# Antibody Fv variants against a Clostridium copper chaperone

The target was a copper chaperone from Clostridium.

Target sequence: MRSVIKVLELKNASDVVTIKKAISNKTGVLAIQINIEKREINVVYDDYLLTINDMVDCIEDLGYSIL

Starting Fv, numbered sequentially along each chain: VH: EVQLVESGGGLVQPGGSLRLSCAASGFTFSDHFMNWVRQAPGKGLEWVGEIRTKENDYTTHYAESVKGRFTISRDDSKNSLYLQMNSLKTEDTAVYYCARFTLTVFLHMPDFDEEDPWGQGTTVTVSS VL: DIVMTQTPLSLSVTPGQPASISCKSSQSLALDENSAFLNWVLQKPGQSPQRLIYELSKRDSGVPDRFSGSGSGTDFTLKISRVEAEDVGVYYCMQSVDLYTFGQGTKLEIK

Co-folded model of the target and the binder:
């Protein structure tokens, strides 16, 4: 399963490290691409193990607003 | 093919002003942050500043050495990047490059990145 | 500001021999334990700069595999396993953690 999560703001490398660390630790995440320019987090994941909402909630808990 | 072409360089007196342009082609200009980098004669590369996309409110950032004197702007309809240089000093003498620096990170995903092109440069000389 | 310090500033190498360029940052550039926001840029004589390596060790398209980047958080190395005449130029490290900063450059020459 592949999904795109768009956020209100991604500023720099610190945001990338923070989001990557939180998302990559979840069981079922296979791949991540974080594009600061587009403010997009592309995730490839096993939807048998987790949902897009699990990742959205994780990102929101870090303090990022989902669009 | 991806291209960046700078223009507008020349000779100017200290305290003067000059406006540089960079014409982009071969990629979706409006999707990318754009940068100016300069190189003084016989010296290394120095980052000058960045302008972000419309989605990022066209936010700009500048090196401390040029802050308050230089202004970066863009016209996405013309695929053009600009550098307005005011209150020029002799230490601003350099070749000025426009460049695209990609800010995408891949984890466990195939990387089919776009090029990070640089222009050919345009020469600015600040001298009496 | 993140300061990038390169050594050596000049390097003269016999063709076919290896070369190694060091870059140190004043702050961590780590993305994770195996990657960093560290790039290498080459400016050949009379040419514009061009990216060689991004994300610590990833070679740009068309860059020969004799070029390799490695390092950790603040200490980085560019290696050329066998220097060729076409490798002549100035090599810059560049951080992309907080805006951008270049090292001073390392001029590579053939002796």
């Amino acid at each position: 399963m592949r999904s795109v999560i768009k956020v209100l703001e991604l500023k720099n490398a610190s945001d990338v490290v923070t989001i990557k660390k939180a998302i990559s630790n979840k069981t079922g995440v296979l791949a991540i691409q974080i594009n600061i320019e587009k403010r997009e987090i592309n995730v490839v994941y096993d939807d048998y193990l987790l949902t897009i909402n699990d990742m959205v909630d994780c990102i929101e808990d870090l303090g990022y607003s989902i669009l | 093919e991806v291209q960046l072409v700078e223009s507008g360089g020349g000779l100017v007196q200290p305290g003067g002003s000059l406006r540089l342009s960079c014409a982009a082609s071969g990629f979706t200009f409006s999707d990318h942050f754009m940068n100016w980098v300069r190189q003084a004669p016989g010296k290394g590369l120095e980052w000058v500043g960045e302008i972000r996309t419309k989605e990022n409110d066209y936010t700009t950032h500048y090196a401390e050495s040029v802050k308050g004197r230089f202004t970066i702007s863009r016209d996405d309809s013309k695929n053009s990047l600009y550098l307005q240089m005011n209150s020029l000093k002799t230490e601003d003498t350099a070749v000025y490059y426009c460049a695209r620096f990609t800010l995408t990170v891949f984890l466990h995903m195939p990387d089919f990145d776009e090029e990070d092109p640089w222009g050919q440069g345009t020469t600015v000389t600040v001298s009496s | 500001d993140i300061v990038m310090t390169q050594t050596p500033l000049s390097l003269s190498v016999t063709p076919g021999q290896p070369a190694s360029i060091s870059c140190k940052s004043s702050q961590s550039l780590a993305l994770d334990e195996n990657s960093a926001f560290l790039n290498w840029v080459l400016q050949k004589p009379g040419q514009s700069p061009q990216r060689l390596i991004y994300e610590l060790s990833k070679r740009d398209s068309g860059v020969p595999d004799r070029f390799s980047g490695s390092g950790s958080g603040t200490d980085f190395t560019l290696k050329i396993s066998r220097v060729e005449a076409e490798d002549v130029g100035v090599y810059y490290c560049m951080q992309s953690v907080d805006l951008y900063t270049f090292g001073q450059g390392t001029k590579l020459e053939i002796k």

All structures and binding effects described here were computed, and none was measured.

## 1. Heavy-chain H108R

Introducing heavy-chain H108R left predicted affinity about the same. In CDR-H3, His108 had rested against target Ala31. Arginine kept that contact, reached target Leu30 and hydrogen-bonded to the backbone of target Ser24 and Val29. The cost of ordering a long, flexible side chain may have offset these additions. The starting design remained the running best.

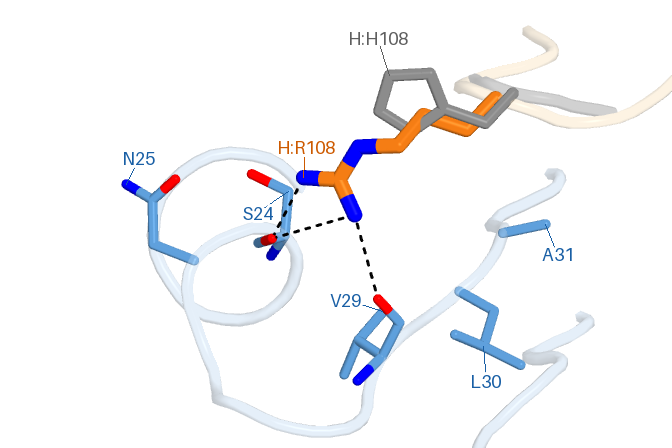
Heavy-chain H108R, with the old side chain in gray, the new one in orange, and target Ser24, Val29, Leu30 and Ala31 in blue. These views use one predicted model apiece and draw its polar contacts as dashes; some don't hold up in repeat predictions, and the text doesn't count them.

## 2. Heavy-chain N56H and L107F

In the variant with heavy-chain N56H and L107F, predicted recognition of the target improved over the running best. Asn56 in CDR-H2 had only grazed the target, whereas histidine lay against target Lys11 and Arg39 and hydrogen-bonded to the backbone of Ile36. In CDR-H3, Phe107 preserved leucine's contacts with target Lys20 and Ile32, including the backbone hydrogen bond to Ile32. Heavy-chain Asp31 also gained contact with target Lys38.

The contacts changed more at position 56, but neither mutation was tested alone. Both were carried forward.

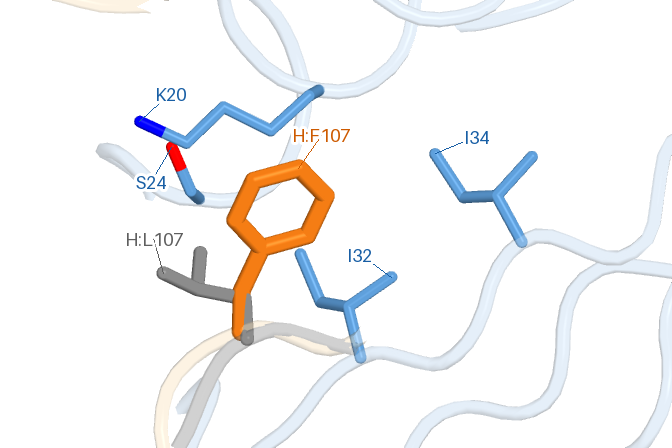
Heavy-chain L107F beside target Lys20, Ser24, Ile32 and Ile34.

## 3. Heavy-chain F33M and T104L

The prediction for heavy-chain F33M with T104L was a loss in affinity. Met33 in CDR-H1 retained phenylalanine's contacts with target Ile36 and Glu37. Leu104 in CDR-H3 still met target Gln33 and Asn35 but, lacking threonine's hydroxyl, lost the hydrogen bond to Asn35. Either a nonpolar group against this polar strand or the missing ring at position 33 could have been responsible. Neither mutation was kept.

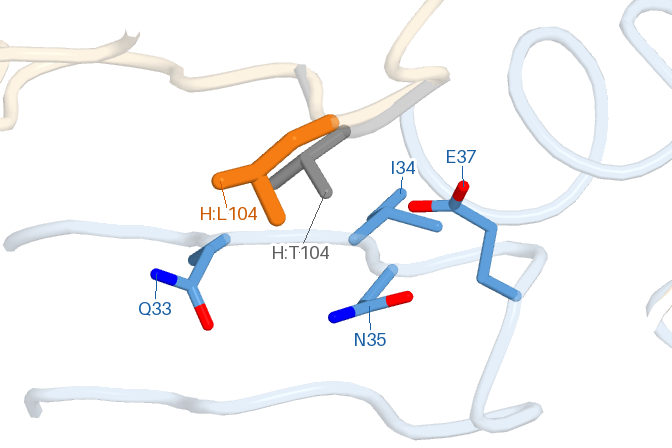
Heavy-chain T104L beside target Gln33, Ile34, Asn35 and Glu37.

## 4. Light-chain E33P

Following light-chain E33P, the modelled complex was about equally stable. Neither glutamate nor proline at this CDR-L1 position made lasting contact with the target, which probably explained why removing a charge and restricting the backbone mattered so little. The mutation was not carried forward.

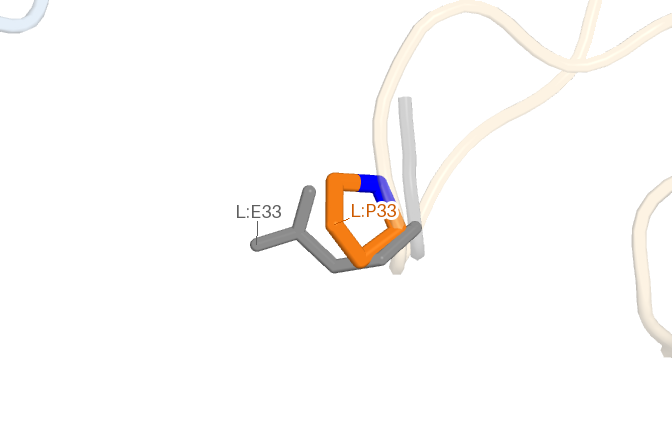
Light-chain E33P, with no target residue near enough to be drawn.

## 5. Heavy-chain L103F

Introducing heavy-chain L103F kept predicted affinity roughly level. Leu103 in CDR-H3 had leaned on target Ile36. Phenylalanine did too, while adding contact with target Ala13 and a main-chain hydrogen bond with Ile36. The site apparently had room for a ring without rewarding the bulk, and leucine stayed.

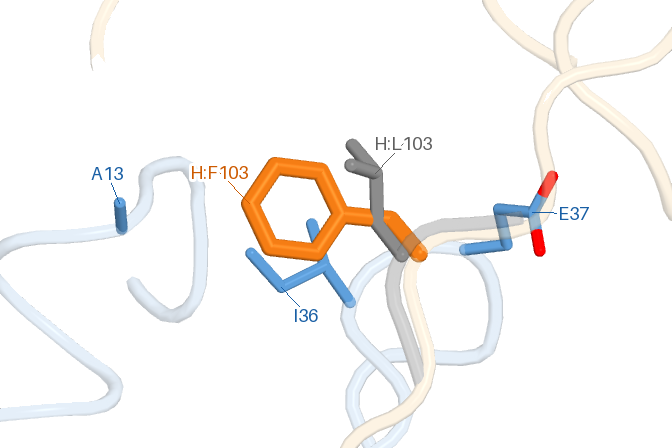
Heavy-chain L103F beside target Ala13, Ile36 and Glu37.

## 6. Heavy-chain F33Y and R52I

In the variant with heavy-chain F33Y and R52I, predicted recognition was far poorer than in the running best. Phe33 had sat against target Ile36 and Glu37, and Arg52 in CDR-H2 had hydrogen-bonded to the backbone of target Lys11. The variant could not be placed reliably on the target, so its contacts were unknown. The added hydroxyl might have crowded the interface, or the branched isoleucine might have disturbed its loop. Both mutations were dropped.

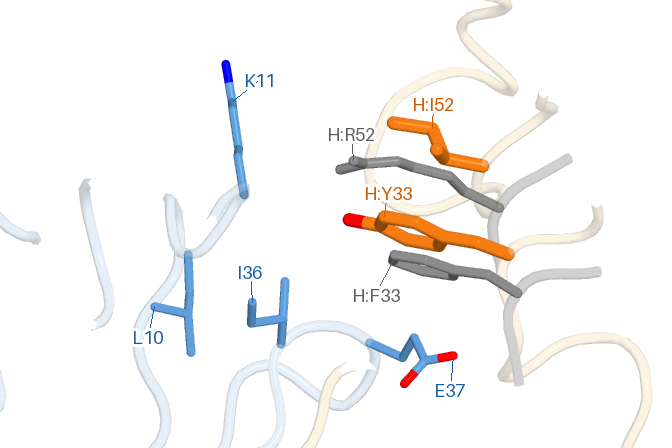
Heavy-chain F33Y and R52I with target Leu10, Lys11, Ile36 and Glu37.

## 7. Heavy-chain T53N

Heavy-chain T53N came out as a predicted gain in affinity. Threonine and asparagine at this CDR-H2 position both hydrogen-bonded to the backbone of target Glu37. The differences lay nearby: heavy-chain His32 gained a hydrogen bond to target Glu37, while heavy-chain Asp31 lost a salt bridge with target Lys38. Asparagine may have let the neighbouring loops settle better around that glutamate. T53N joined the running best.

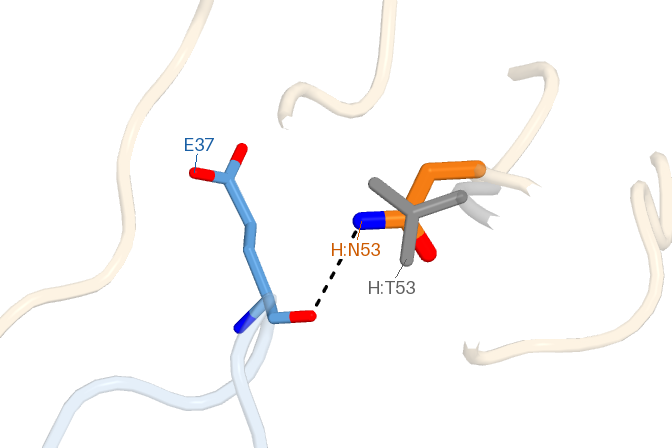
Heavy-chain T53N beside target Glu37.

## 8. Heavy-chain F107Y

Following heavy-chain F107Y, the computed stability of the complex was essentially unchanged. Tyrosine maintained the contacts with target Lys20 and Ile32 and the backbone pairing with Ile32, and it also reached target Ser24. The shared ring and backbone seemed to supply what mattered, with little added by the hydroxyl. Phe107 was retained.

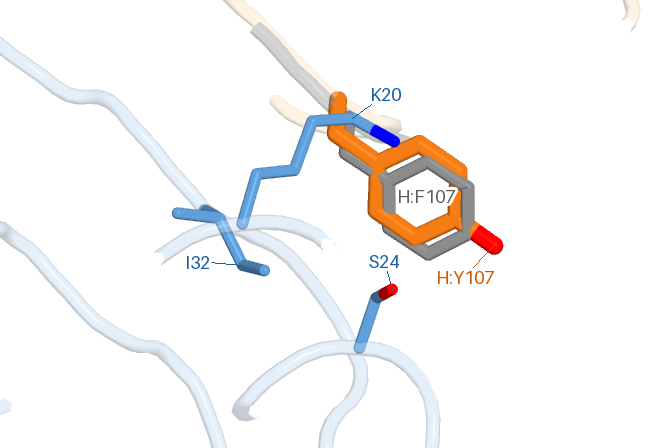
Heavy-chain F107Y beside target Lys20, Ser24 and Ile32.

## 9. Heavy-chain H56E

Introducing heavy-chain H56E made no real difference to predicted affinity. His56 had touched target Lys11, Ile36, Glu37 and Arg39, with a hydrogen bond to the Ile36 backbone. Glutamate kept the Lys11 contact and traded the rest for a salt bridge with target Arg39. Heavy-chain Glu55 lost its own bridge to that arginine, so the charge pairing appeared simply to have moved. His56 stayed.

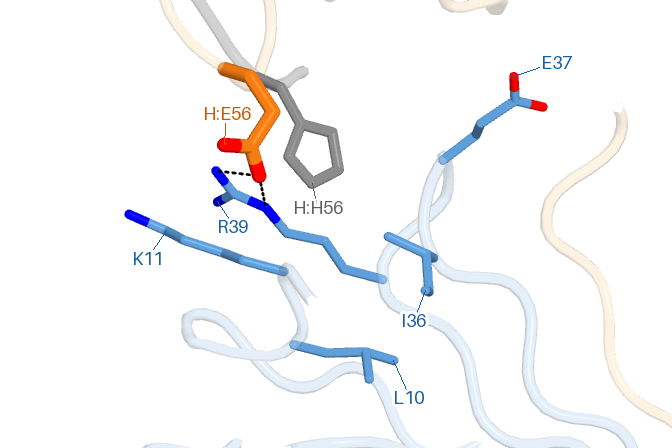
Heavy-chain H56E among target Lys11, Ile36, Glu37 and Arg39.

## 10. Heavy-chain R52Q

In the heavy-chain R52Q variant, predicted recognition about equalled that of the running best. The shorter glutamine lost arginine's hydrogen bond to the target Lys11 backbone and found no stable partner. Contacts also lapsed between heavy-chain Phe33 and target Ile36, and between heavy-chain His56 and target Lys11.

This tolerance suggested that losing the Arg52 hydrogen bond was not enough to explain the large drop in variant 6. R52Q was not adopted.

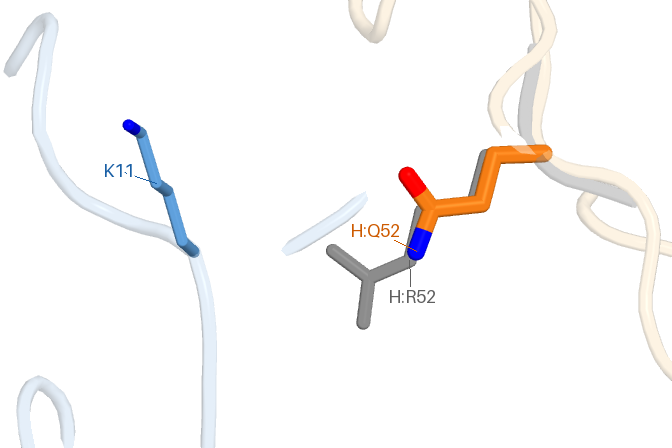
Heavy-chain R52Q beside target Lys11.

## 11. Heavy-chain H56R and F101D

For heavy-chain H56R with F101D, the prediction was a large loss in affinity. Arg56 kept the hydrogen bond to the backbone of target Ile36 and added one to that of Leu10, but it brought a positive charge close to target Arg39. Heavy-chain Arg52 lost its bond to target Lys11. In CDR-H3, position 101 only brushed target Glu37 before and after.

Repulsion at position 56 was a plausible cause, although replacing Phe101 with a small acid might also have removed support for the loop. The effects could not be separated, and both mutations were dropped.

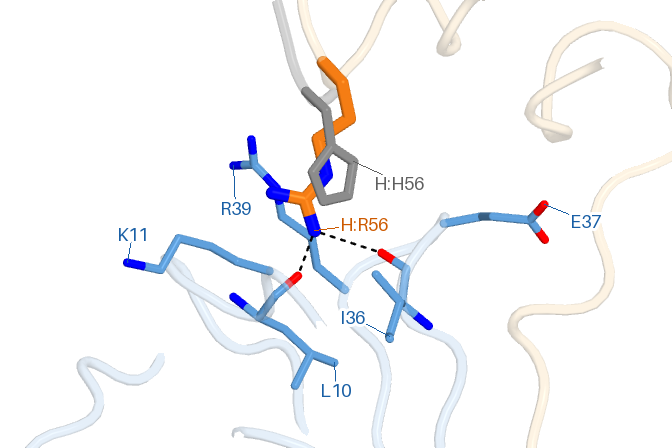
Heavy-chain H56R among target Leu10, Lys11, Ile36, Glu37 and Arg39.

## 12. Heavy-chain H32Y

Following heavy-chain H32Y, the modelled complex was about as stable as before. His32 in CDR-H1 had lain against target Glu37 and hydrogen-bonded to it. Tyrosine made only glancing contact, and the backbone of heavy-chain Phe33 lost its hydrogen bond to the same residue. The contacts did not explain why these losses cost so little. His32 remained.

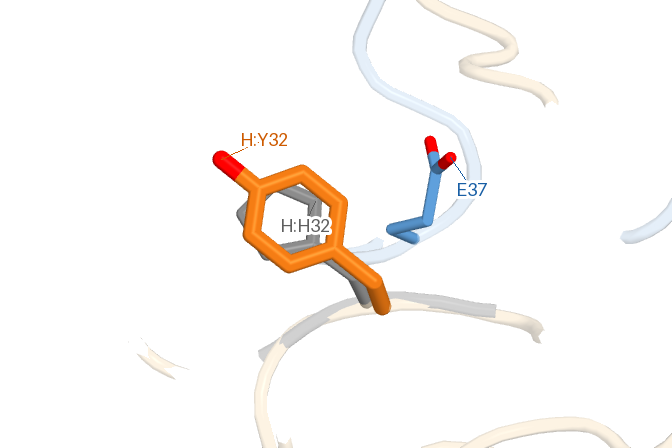
Heavy-chain H32Y beside target Glu37.

## 13. Heavy-chain E55Y and light-chain L31S

Introducing heavy-chain E55Y with light-chain L31S lowered predicted affinity. Glu55 in CDR-H2 had formed salt bridges with target Lys6 and Arg39, whereas the neutral tyrosine merely rested on Arg39. In CDR-L1, Leu31 had skimmed target Val16 and Val17, and serine skimmed only Val17. Elsewhere, heavy-chain Phe107 gained contact with target Val16, and heavy-chain His56 lost contact with target Lys11.

The lost charge pairing was the most evident explanation, but L31S may have contributed. Neither mutation was kept.

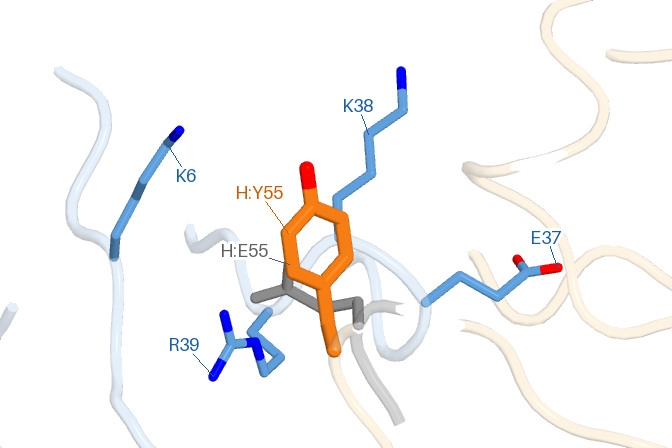
Heavy-chain E55Y beside target Lys6, Glu37, Lys38 and Arg39.

## 14. Heavy-chain L103F with Asn53 present

When heavy-chain L103F was tried on the design carrying T53N, predicted recognition was about equal to that of the running best. As in variant 5, phenylalanine kept the contact with target Ile36, paired with its backbone and reached target Ala13. The repeat supported the view that extra bulk here earned little, and the mutation was again left out.

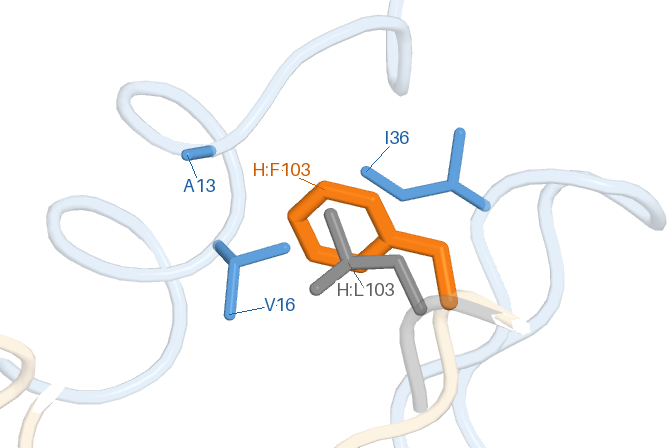
Heavy-chain L103F beside target Ala13, Val16 and Ile36.

## 15. Light-chain D32N

Light-chain D32N read as a loss in predicted affinity. Asp32 in CDR-L1 had formed a salt bridge with Lys20 on a target helix, and asparagine scarcely engaged that lysine. Because this lone mutation removed the charge while nearly preserving size and shape, it pointed fairly directly to the value of the salt bridge. Asp32 was retained.

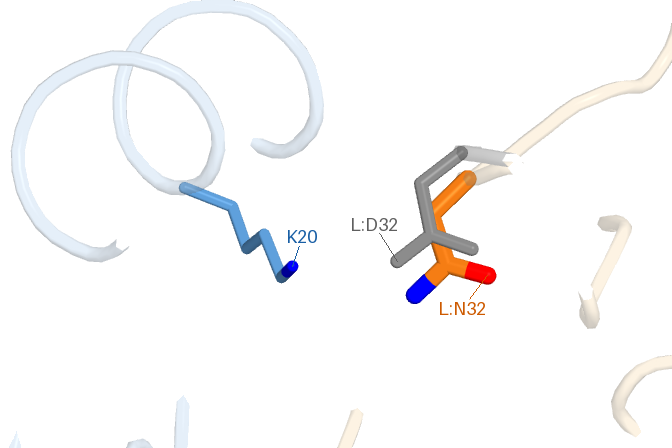
Light-chain D32N beside target Lys20.

## 16. Heavy-chain L103P

Following heavy-chain L103P, the complex was predicted to be more stable. Leucine had contacted target Ile36, and proline fitted against both Ile36 and Glu37. Since phenylalanine had also added contacts here without benefit, contact alone seemed an incomplete explanation. Proline's compact ring restricts the backbone and may have held CDR-H3 in a shape suited to the target strand. L103P was carried forward.

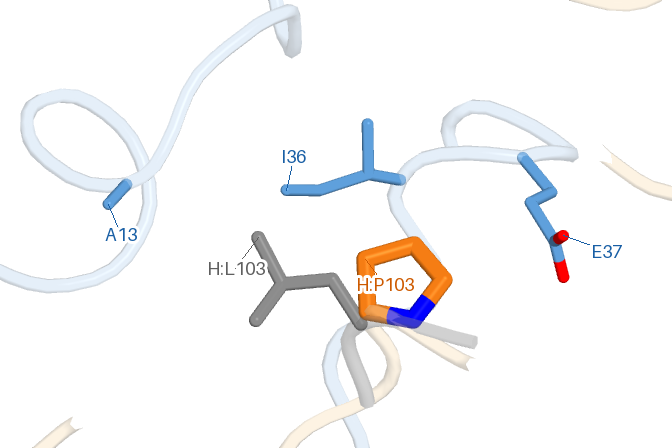
Heavy-chain L103P beside target Ala13, Ile36 and Glu37.

## 17. Heavy-chain F106L and light-chain L31S

Introducing heavy-chain F106L with light-chain L31S reduced predicted affinity. Leu106 in CDR-H3 still met target Gln33, though without phenylalanine's broad, flat face. Light-chain Leu31 had by now settled against target Val17, whereas serine made only faint contact with Val17 and Lys20. Lost nonpolar surface at either site could have accounted for the drop. Both variants containing L31S fared worse, but neither isolated it. The pair was dropped.

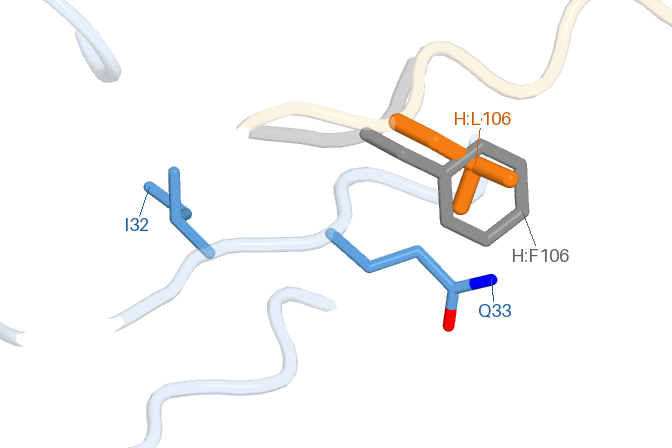
Heavy-chain F106L beside target Ile32 and Gln33.

## The final design

The best design overall was variant 16, which carried heavy-chain T53N, N56H, L103P and L107F. It was predicted to bind far better than the starting Fv, and its interface was modelled with confidence.

Final sequence: VH: EVQLVESGGGLVQPGGSLRLSCAASGFTFSDHFMNWVRQAPGKGLEWVGEIRNKEHDYTTHYAESVKGRFTISRDDSKNSLYLQMNSLKTEDTAVYYCARFTPTVFFHMPDFDEEDPWGQGTTVTVSS VL: DIVMTQTPLSLSVTPGQPASISCKSSQSLALDENSAFLNWVLQKPGQSPQRLIYELSKRDSGVPDRFSGSGSGTDFTLKISRVEAEDVGVYYCMQSVDLYTFGQGTKLEIK

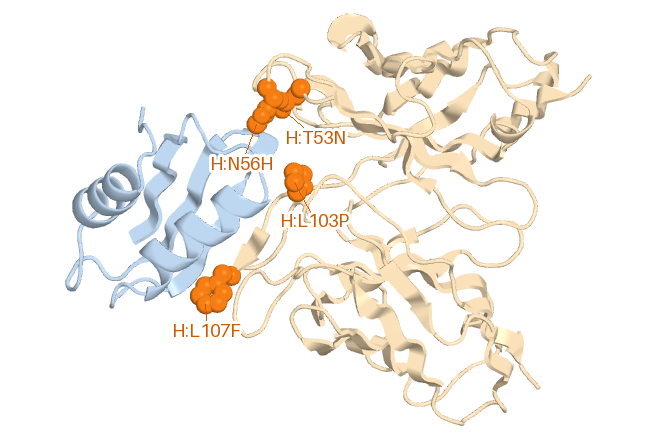
The whole final complex, with the target in pale blue, the binder in pale orange and the side chains that differ from the start as orange spheres.

## What this target wants from a binder

The predictions favored a CDR-H3 laid along the target from Ala31 to Ile36, with heavy-chain Val105 and Phe107 pairing backbone to backbone with target Ile34 and Ile32. Proline did better at heavy-chain position 103 than leucine or phenylalanine, and either phenylalanine or tyrosine served at 107. The best design also kept a small polar residue at heavy-chain 104 and an aromatic ring at 106, both against target Gln33.

Around target Ile36 and Glu37, the favored arrangement combined heavy-chain Phe33 for packing with Asn53 and His56 for hydrogen bonds to the target backbone. Acidic side chains suited the target's basic residues, most clearly light-chain Asp32 opposite target Lys20, and probably heavy-chain Glu55 opposite target Lys6 and Arg39. Nonpolar light-chain Leu31 and Phe37 together covered the target's helical patch of Ala13, Val16 and Val17.

The predictions argued against neutralizing light-chain Asp32. With less certainty, because the mutations came in pairs, they also disfavored a positive charge beside target Arg39, replacement of heavy-chain Phe33 or Phe101, isoleucine at heavy-chain 52 and serine at light-chain 31. Larger side chains that merely reached more of the target, as at heavy-chain 103, 107 and 108, brought no predicted gain when tested alone.